# Nanobody substitutions against NAD(P)H-hydrate epimerase

The target was NAD(P)H-hydrate epimerase from Eubacteriales.

Target sequence: MELYEKETITCEEMKQLEKMAASKGLSTYEMMENAGTEAAKIILGKCPEAIRNPRAVVFCGKGNNGGDGLVVARKLNEAGWATVVVLVEGNPATEDAKKNYDLIKDKLEILDRREVPASGGFDIVVDAIYGTGFHGELREAGKAAVEAINKMGYQKAIVFAMDIPSGISGDDTGRDEPKNCVTADYTITFHSKKPVHDNPRMTDLIGNVIVVNIGIKEILKETNYE

Starting nanobody (VHH), numbered sequentially along the chain: QVQLQESGGGLVQPGGSLRLSCAASGFTLGSYTMSWVRQAPGEGREWVSAIDSGTGTTYYADSVKGRFTIARDNVKNTLYLLMDSLKSDDTAVYYCARFNKEGRPRDYYDIWGQGTQVTVSS

Structure prediction before any mutation:
């Protein structure tokens, strides 16, 4: 079975697939666009119709998970949602995330994590802080953001995690209870599940897992026939 | 049978203190995220505080932060809300509730107690 066909892959295997797809012409920028577009479709579809004017907040890290979040924020805004971006650890650090930041920086309200209103009044919260690259423990800014997200979720917001709830390692199949992690209603992961998504100890934190296609399967299958 | 029963409410003067208790039966309280939610006369329900099933991390509404403390005793299977520096705005019926992972977004909580009245009045 080819790696790109597996239903569950490690975080390192996901990195390998991304590199392979990029080498075959599906750029990391295109993968980020696809990830945010597909995630935004899910988020729009899960919002109850009774909420007429949804307010969303997207918590973005500096890396490519944050870049995926910036695409989500753009797509939700284009759909007419009042959308706020929180830069948890400052400005984007990767080229793709910087490009996506530039597309929205003059169109959406962008806040530092210390500026998020305590009550917020948000219907939708998106965790785009950390994904497959996360290891170890959260830094202070990440802990504060996780606490804000969970507070919003316990009050009323539907919480979506991009890829993996922040604070959890994607390869975690272990017995230890997580510390300082997002409690998500839905986790939207890309291409394939990671081991943590099937960990029964994490079910309450991860919520419903939705796997979306970002073009990797198609580009790698295509080149195998050529 | 799964039940939650609150107690410890009453009449208190501004600046006073109360401790609310919520006894759980039919399930292990520590296995669930638990919340306190209050409802003032003529108003909607207002979330007050939560304690996370996994980490035991506590969360507070801004209106009560620094004044209220949520705690849980897994041996007694009981949830507590310690309320200090009470204000007239804290007057409400207080409910404990079990977080519902499946009832989103309308019913975040699937099991509710009957409530206990807290009245803060001079």
């Amino acid at each position: 079975m080819e790696l790109y066909e597996k239903e569950t892959i490690t975080c390192e295997e996901m990195k390998q697939l991304e590199k392979m797809a990029a080498s075959k012409g599906l750029s990391t920028y295109e993968m980020m666009e696809n990830a945010g577009t597909e995630a935004a479709k899910i988020i729009l579809g899960k919002c109850p119709e009774a909420i007429r004017n949804p307010r969303a907040v997207v918590f973005c890290g500096k890396g490519n998970n944050g870049g995926d979040g910036l695409v989500v924020a753009r797509k939700l805004n284009e759909a007419g949602w009042a959308t706020v971006v929180v830069l948890v650890e400052g400005n984007p650090a990767t080229e793709d995330a910087k490009k996506n930041y530039d597309l929205i920086k003059d169109k959406l309200e962008i806040l530092d994590r210390r500026e998020v209103p305590a009550s917020g009044g948000f219907d939708i919260v998106v965790d785009a802080i950390y994904g497959t690259g996360f290891h170890g423990e959260l830094r202070e800014a990440g802990k504060a953001a996780v606490e804000a997200i969970n507070k919003m979720g316990y009050q009323k917001a539907i919480v979506f995690a991009m890829d993996i709830p922040s604070g959890i390692s994607g390869d975690d199949t272990g017995r230890d209870e997580p510390k300082n992690c997002v409690t998500a209603d839905y986790t939207i992961t890309f291409h394939s599940k990671k081991p943590v998504h099937d960990n029964p100890r994490m079910t309450d934190l991860i919520g419903n897992v939705i796997v979306v296609n970002i073009g990797i399967k198609e580009i790698l299958k295509e080149t195998n026939y050529e | 049978q799964v039940q939650l029963q609150e107690s410890g409410g009453g009449l208190v003067q501004p600046g006073g203190s109360l401790r609310l208790s919520c006894a759980a039966s039919g399930f292990t309280l520590g296995s669930y995220t638990m919340s306190w939610v209050r409802q003032a006369p003529g108003e909607g329900r207002e979330w007050v505080s939560a304690i996370d099933s996994g980490t035991g991390t506590t969360y507070y509404a801004d209106s009560v932060k620094g004044r209220f403390t949520i705690a849980r005793d897994n041996v007694k299977n009981t949830l507590y809300l310690l309320m200090d520096s009470l204000k007239s705005d804290d007057t409400a019926v207080y409910y404990c509730a079990r977080f519902n992972k499946e009832g989103r977004p309308r019913d975040y909580y699937d099991i509710w107690g009957q409530g206990t009245q807290v009245t803060v009045s001079s």

Every complex described here was modeled, and every outcome is a prediction drawn from those models rather than a measurement.

## Design 1: G54R

Binder G54, in CDR2, only grazed target E177. With arginine there, the design was far superior to the starting nanobody by the score and became the incumbent.

R54 formed salt bridges with target E177 and D204, hydrogen-bonded to the backbone of R201 and lay against L205. A long, positive side chain probably suited this acidic patch because it reached partners unavailable to glycine.

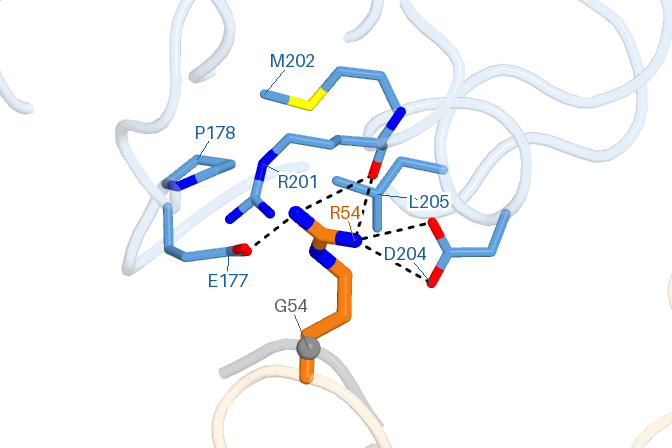
G54R, with the old residue in gray, the new side chain in orange and target residues, including E177, R201, D204 and L205, in blue. In every panel, a dashed line is a polar contact in that particular model; the description keeps to bonds found in a majority of the models.

## Design 2: Y59T

In CDR2, binder Y59 rested against target E147, N150, K151 and Y154 and hydrogen-bonded to N150. Threonine proved far inferior by the score and was dropped.

The binder could not be placed reliably on the target. Threonine keeps a hydroxyl, but was probably too short to cover the helical surface that the tyrosine ring had spanned.

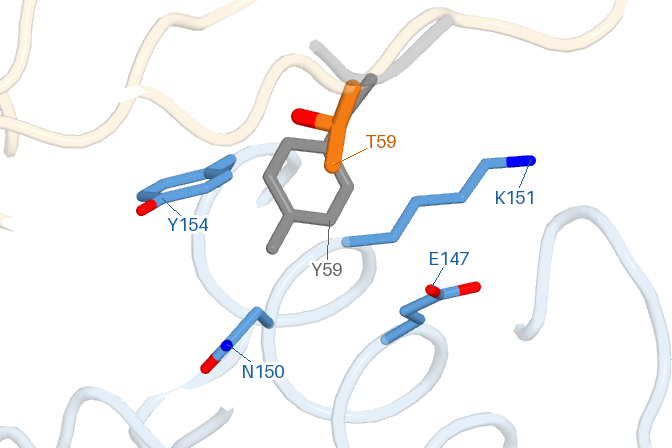
Y59T beside target E147, N150, K151 and Y154.

## Design 3: D52F + K101H

Binder D52, in CDR2, hydrogen-bonded to target Y154, while K101, in CDR3, touched target T183. By the score, the double substitution was far inferior, and the incumbent stayed.

No dependable complex emerged. Exchanging a small hydrogen-bond acceptor for a bulky ring may have disrupted the fit around target Y154, but neither substitution was tested alone, so the loss could not be assigned.

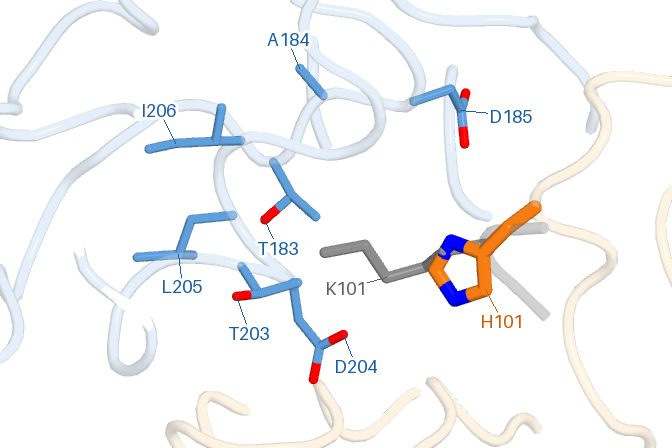
K101H with target residues including T183, D185 and D204.

## Design 4: R106I

Binder R106, in CDR3, made only marginal contact with target A50. Isoleucine left the score about level and was not carried forward.

I106 settled against target P48, while binder Y59 lost its packing with target N150. A small nonpolar gain may have offset a small loss, and the charge at position 106 appeared dispensable.

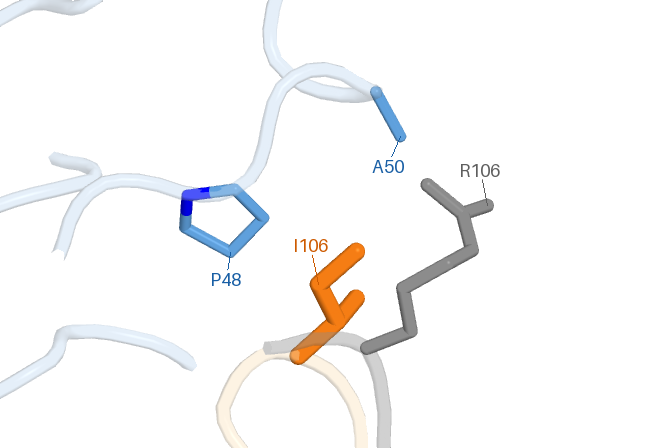
R106I near target P48 and A50.

## Design 5: Y59L + F99Y

Binder Y59 contacted target E147, N150, K151 and Y154, and binder F99, in CDR3, also leaned on Y154. Replacing both gave a design far inferior by the score, which was set aside.

L59 touched the same target residues but lacked the hydrogen bond to N150, and Y99 stayed against target Y154. Binder R54 lost its salt bridge to target E177 and sat near the similarly charged target R201. The missing ring and hydroxyl at position 59 were a plausible cause, although this design alone could not separate the substitutions.

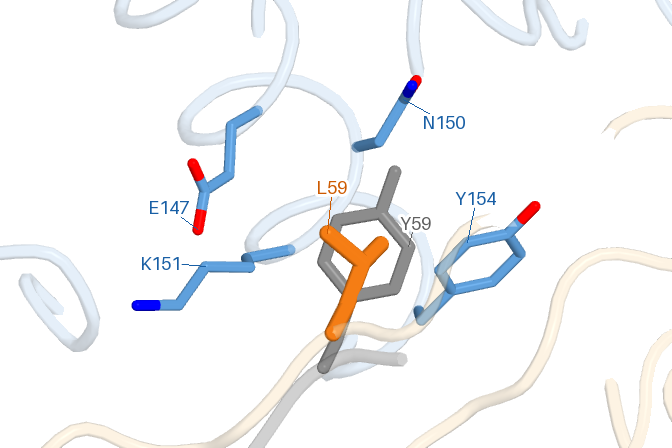
Y59L alongside target E147, N150, K151 and Y154.

## Design 6: Y59R

Arginine replaced binder Y59, whose ring lay across target E147, N150, K151 and Y154. The result was far inferior to the incumbent by the score and was discarded.

The modeled placement was too uncertain to yield contacts. Arginine could in principle pair with target E147, but a flexible, positive chain beside target K151 was probably a poor substitute for an aromatic face.

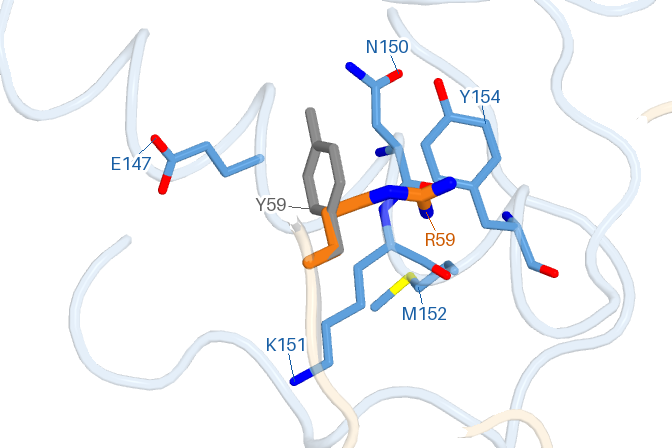
Y59R laid onto the earlier design's pose, with target E147, N150, K151, M152 and Y154.

## Design 7: K101T

Binder K101, which touched target T183, was shortened to threonine. This design was inferior by the score, so lysine remained.

T101 lay against target D204, and binder R106 gained a salt bridge with target D185. These contacts did not readily explain the decline, though a short, branched side chain may have been ill suited to reaching the polar groups nearby.

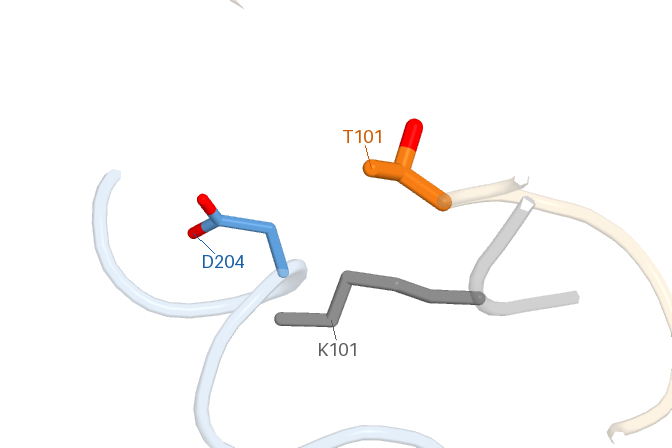
K101T near target D204, with the old binder laid onto the new pose.

## Design 8: T33M

Binder T33, in CDR1, sat against target Y154. Methionine made the design far inferior by the score and was not kept.

The model gave no trustworthy arrangement of the two chains. In the starting complex, binder W47, A50, D52, Y59 and F99 also surrounded target Y154, so a longer side chain probably overcrowded the site.

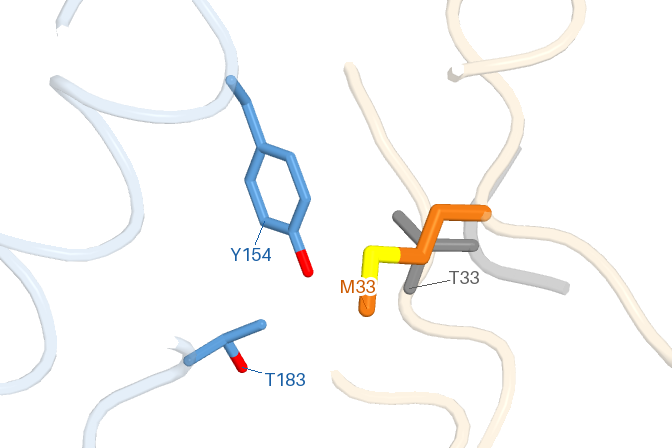
T33M with target Y154 and T183.

## Design 9: F99Y

Binder F99, another neighbor of target Y154, was changed to tyrosine on its own. The score was essentially unchanged, and the incumbent kept phenylalanine.

Y99 still met target Y154, while binder P105 and R106 gained contacts with target I158 and I51, respectively. The added hydroxyl seemed tolerated, which pointed to Y59L as the main source of the loss in design 5.

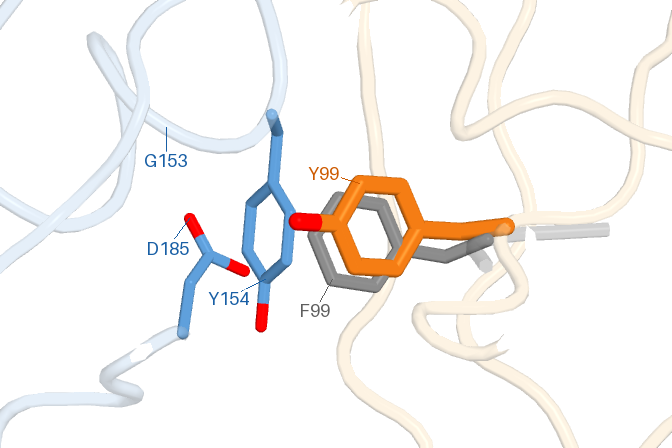
F99Y among target G153, Y154 and D185.

## Design 10: T55S

Binder T55, in CDR2, rested on target K179. Serine, smaller by one methyl group, was superior by the score, making G54R + T55S the incumbent.

S55 only brushed target K179 and N180. Binder T57 gained contact with target E147, and binder D62 hydrogen-bonded to target S119. Meanwhile, binder R54 lost its salt bridge to target E177, and Y59 its packing with target N150. Removing the branch may have let CDR2 settle differently, but these mixed changes offered no clear explanation.

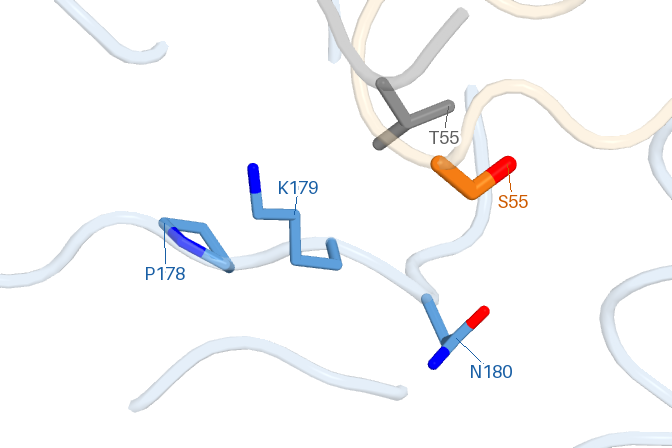
T55S next to target P178, K179 and N180.

## Design 11: R54Y

Binder R54 now lay along target K179 and L205, with a hydrogen bond to the R201 backbone and a salt bridge to D204. Tyrosine was far inferior by the score, and arginine stayed.

Y54 touched target D204 and L205 but made neither polar link. Among other shifts, binder D52 lost its hydrogen bond to target Y154, while binder Y59 and K101 gained bonds to target N150 and the A184 backbone, respectively. Aromatic bulk apparently could not replace the charge and hydrogen-bond donors of arginine.

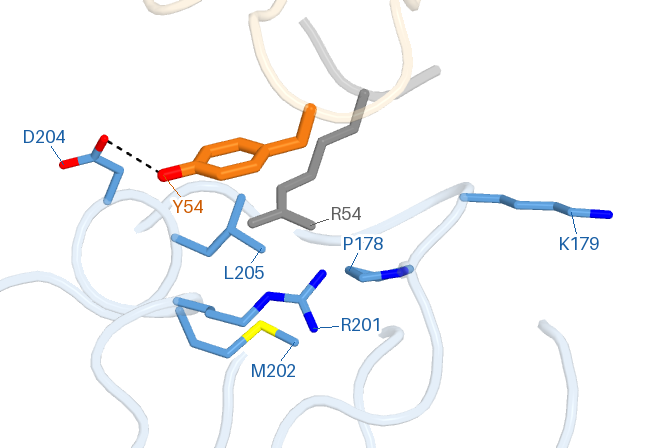
R54Y with target residues including K179, R201, D204 and L205.

## Design 12: Y108F

Binder Y108, in CDR3, had only glancing contact with target G153, K156, A157, I158 and D185. Phenylalanine roughly tied with the incumbent and was not adopted.

F108 fitted against target K156, A157 and I158, while binder R106 lost contact with target P48. The tyrosine hydroxyl seemed to contribute little in this background.

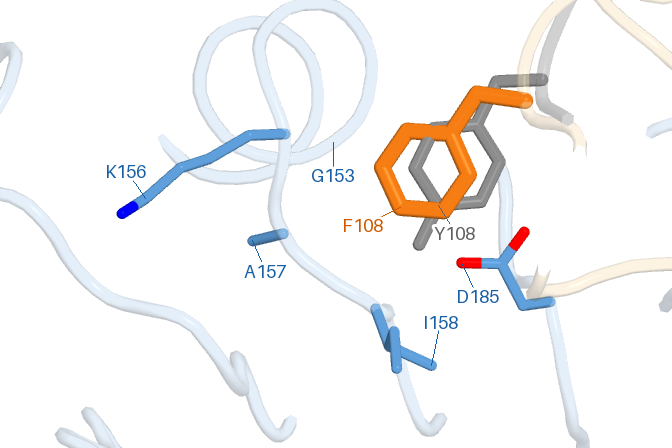
Y108F beside target G153, K156, A157, I158 and D185.

## Design 13: Y109V

In CDR3, binder Y109 hydrogen-bonded to the backbone of target Y154. By the score, valine was inferior, so tyrosine was retained.

V109 had no consistent contact with the target. Binder D62 and R106 also lost their links to target S119 and P48, although binder Y59 regained packing with target N150. Valine has neither the reach nor the hydroxyl for the backbone bond, which probably accounted for the decline.

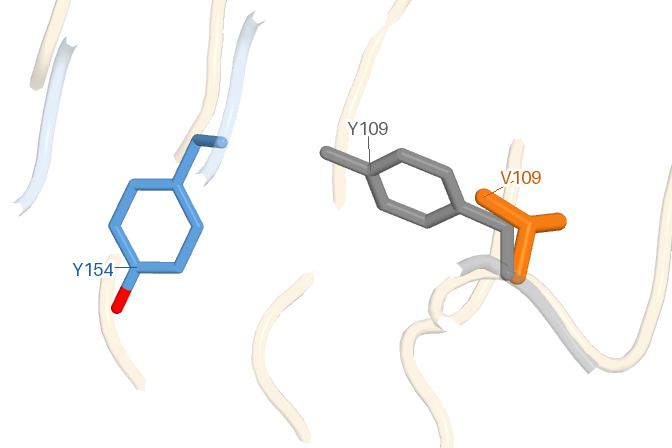
Y109V and target Y154.

## Design 14: K101N + Y108P

In the incumbent, binder K101 formed a salt bridge with target D185, and binder Y108 skimmed target G153, K156, A157, I158 and D185. Together the substitutions were superior by the score, and both joined the incumbent.

N101 hydrogen-bonded to the backbones of target A184 and D204 and stayed against D185. P108 made no lasting target contact. Binder F99 gained contact with target T183, while binder D62 lost its bond to target S119. Asparagine may have suited the exposed backbone, and proline may have stiffened CDR3, but neither effect was isolated.

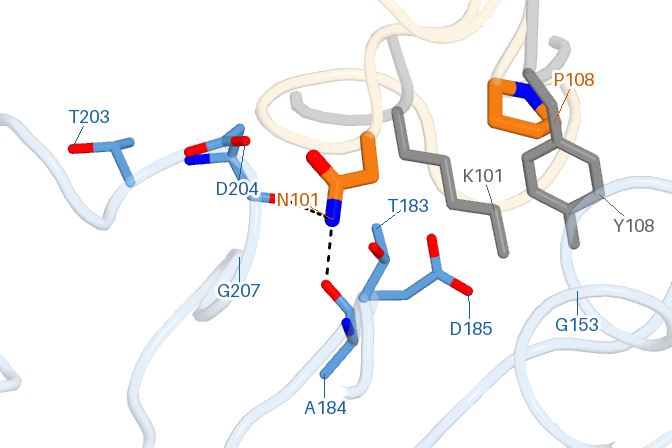
K101N + Y108P with target residues including T183, A184, D185 and D204.

## Design 15: R54I + Y109V

Binder R54 bonded to the backbones of target P178 and R201, paired with D204 and touched K179 and L205. Binder Y109 bonded to the target Y154 backbone. The combined replacement was far inferior by the score and was rejected.

No credible binding geometry was obtained. Both new side chains were nonpolar and unable to supply those bonds. Y109V had already been harmful alone, and losing arginine probably added to the damage.

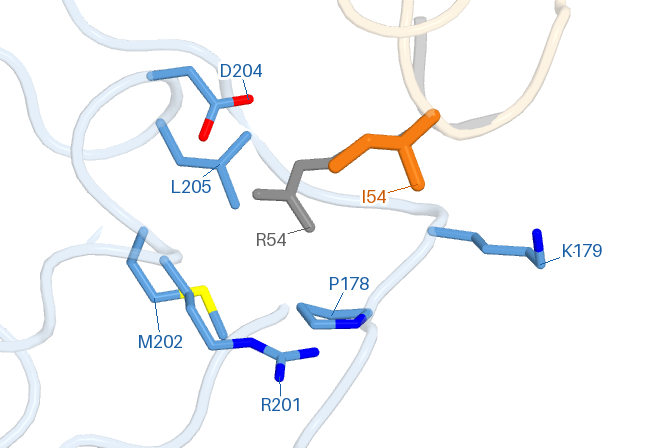
R54I laid onto the earlier design's pose, with target residues including P178, R201 and D204.

## Design 16: P105R

Binder P105, in CDR3, leaned against target Y186. Arginine made no appreciable difference to the score, and proline stayed.

R105 made only faint contact with target I158. Since giving up the contact with target Y186 cost little, this position was probably peripheral.

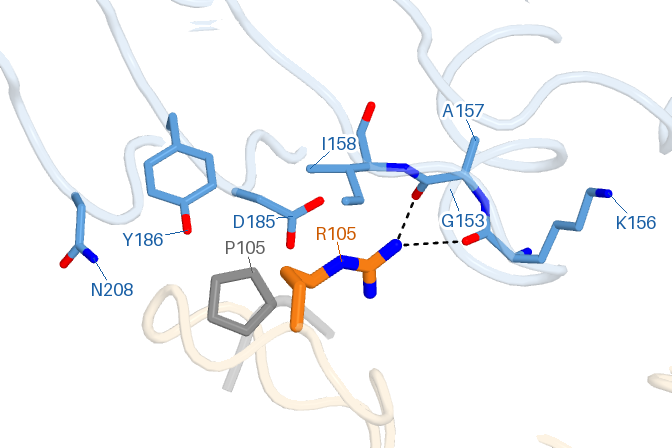
P105R with target residues including I158, D185 and Y186.

## Design 17: N101R

Binder N101 hydrogen-bonded to the backbones of target A184 and D204 and touched D185. The arginine design was on a par with the incumbent, which was retained.

R101 bonded to the backbones of target G153, A157 and T183, contacted G153 and V159, and formed a salt bridge with D185. Binder F99 lost contact with target T183. One polar network apparently replaced another of similar value, despite the added contacts.

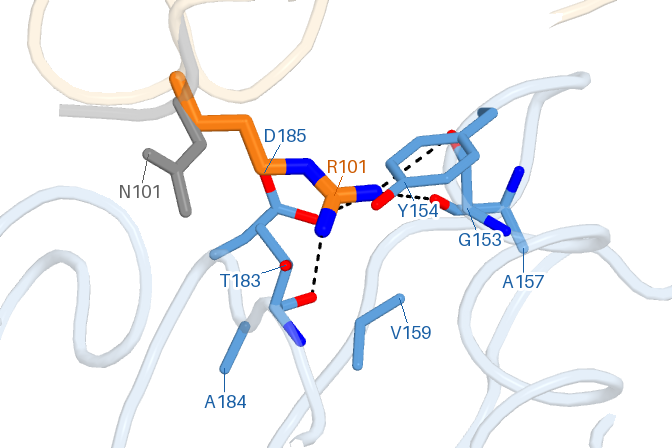
N101R with target residues including G153, A157, V159, T183 and D185.

## Final design: G54R + T55S + K101N + Y108P

Design 14 was the best overall. It was far superior to the start by the score, and its interface was predicted with confidence.

Final sequence: QVQLQESGGGLVQPGGSLRLSCAASGFTLGSYTMSWVRQAPGEGREWVSAIDSRSGTTYYADSVKGRFTIARDNVKNTLYLLMDSLKSDDTAVYYCARFNNEGRPRDPYDIWGQGTQVTVSS

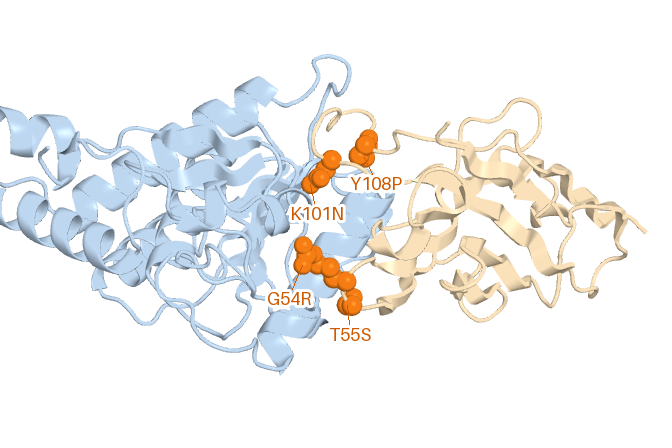
The whole final complex, with the target in pale blue, the binder in pale orange and side chains that differ from the start as orange spheres.

## What the predictions favored

The modeled interface centered on target Y154, enclosed by binder T33, W47, A50, D52, Y59 and F99, with Y109 bonding to its backbone. The predictions favored tyrosine at binder positions 59 and 109, compact threonine at 33, and either phenylalanine or tyrosine at 99. Binder W47 and A50 were never varied, and D52 was changed only in a pair.

A second anchor was binder R54, whose length and charge suited target D204 and nearby backbone groups. Beside it, serine was preferred to threonine at 55. At binder position 101, asparagine and arginine both reached the target backbone and served about equally alongside P108. Binder positions 105, 106 and 108 tolerated the replacements tried.

The predictions argued against removing the ring at 59 or 109, lengthening the side chain at 33, placing threonine at 101, or using an uncharged residue at 54. Overall, they favored a close fit around target Y154, supported by a positive side chain reaching target D204.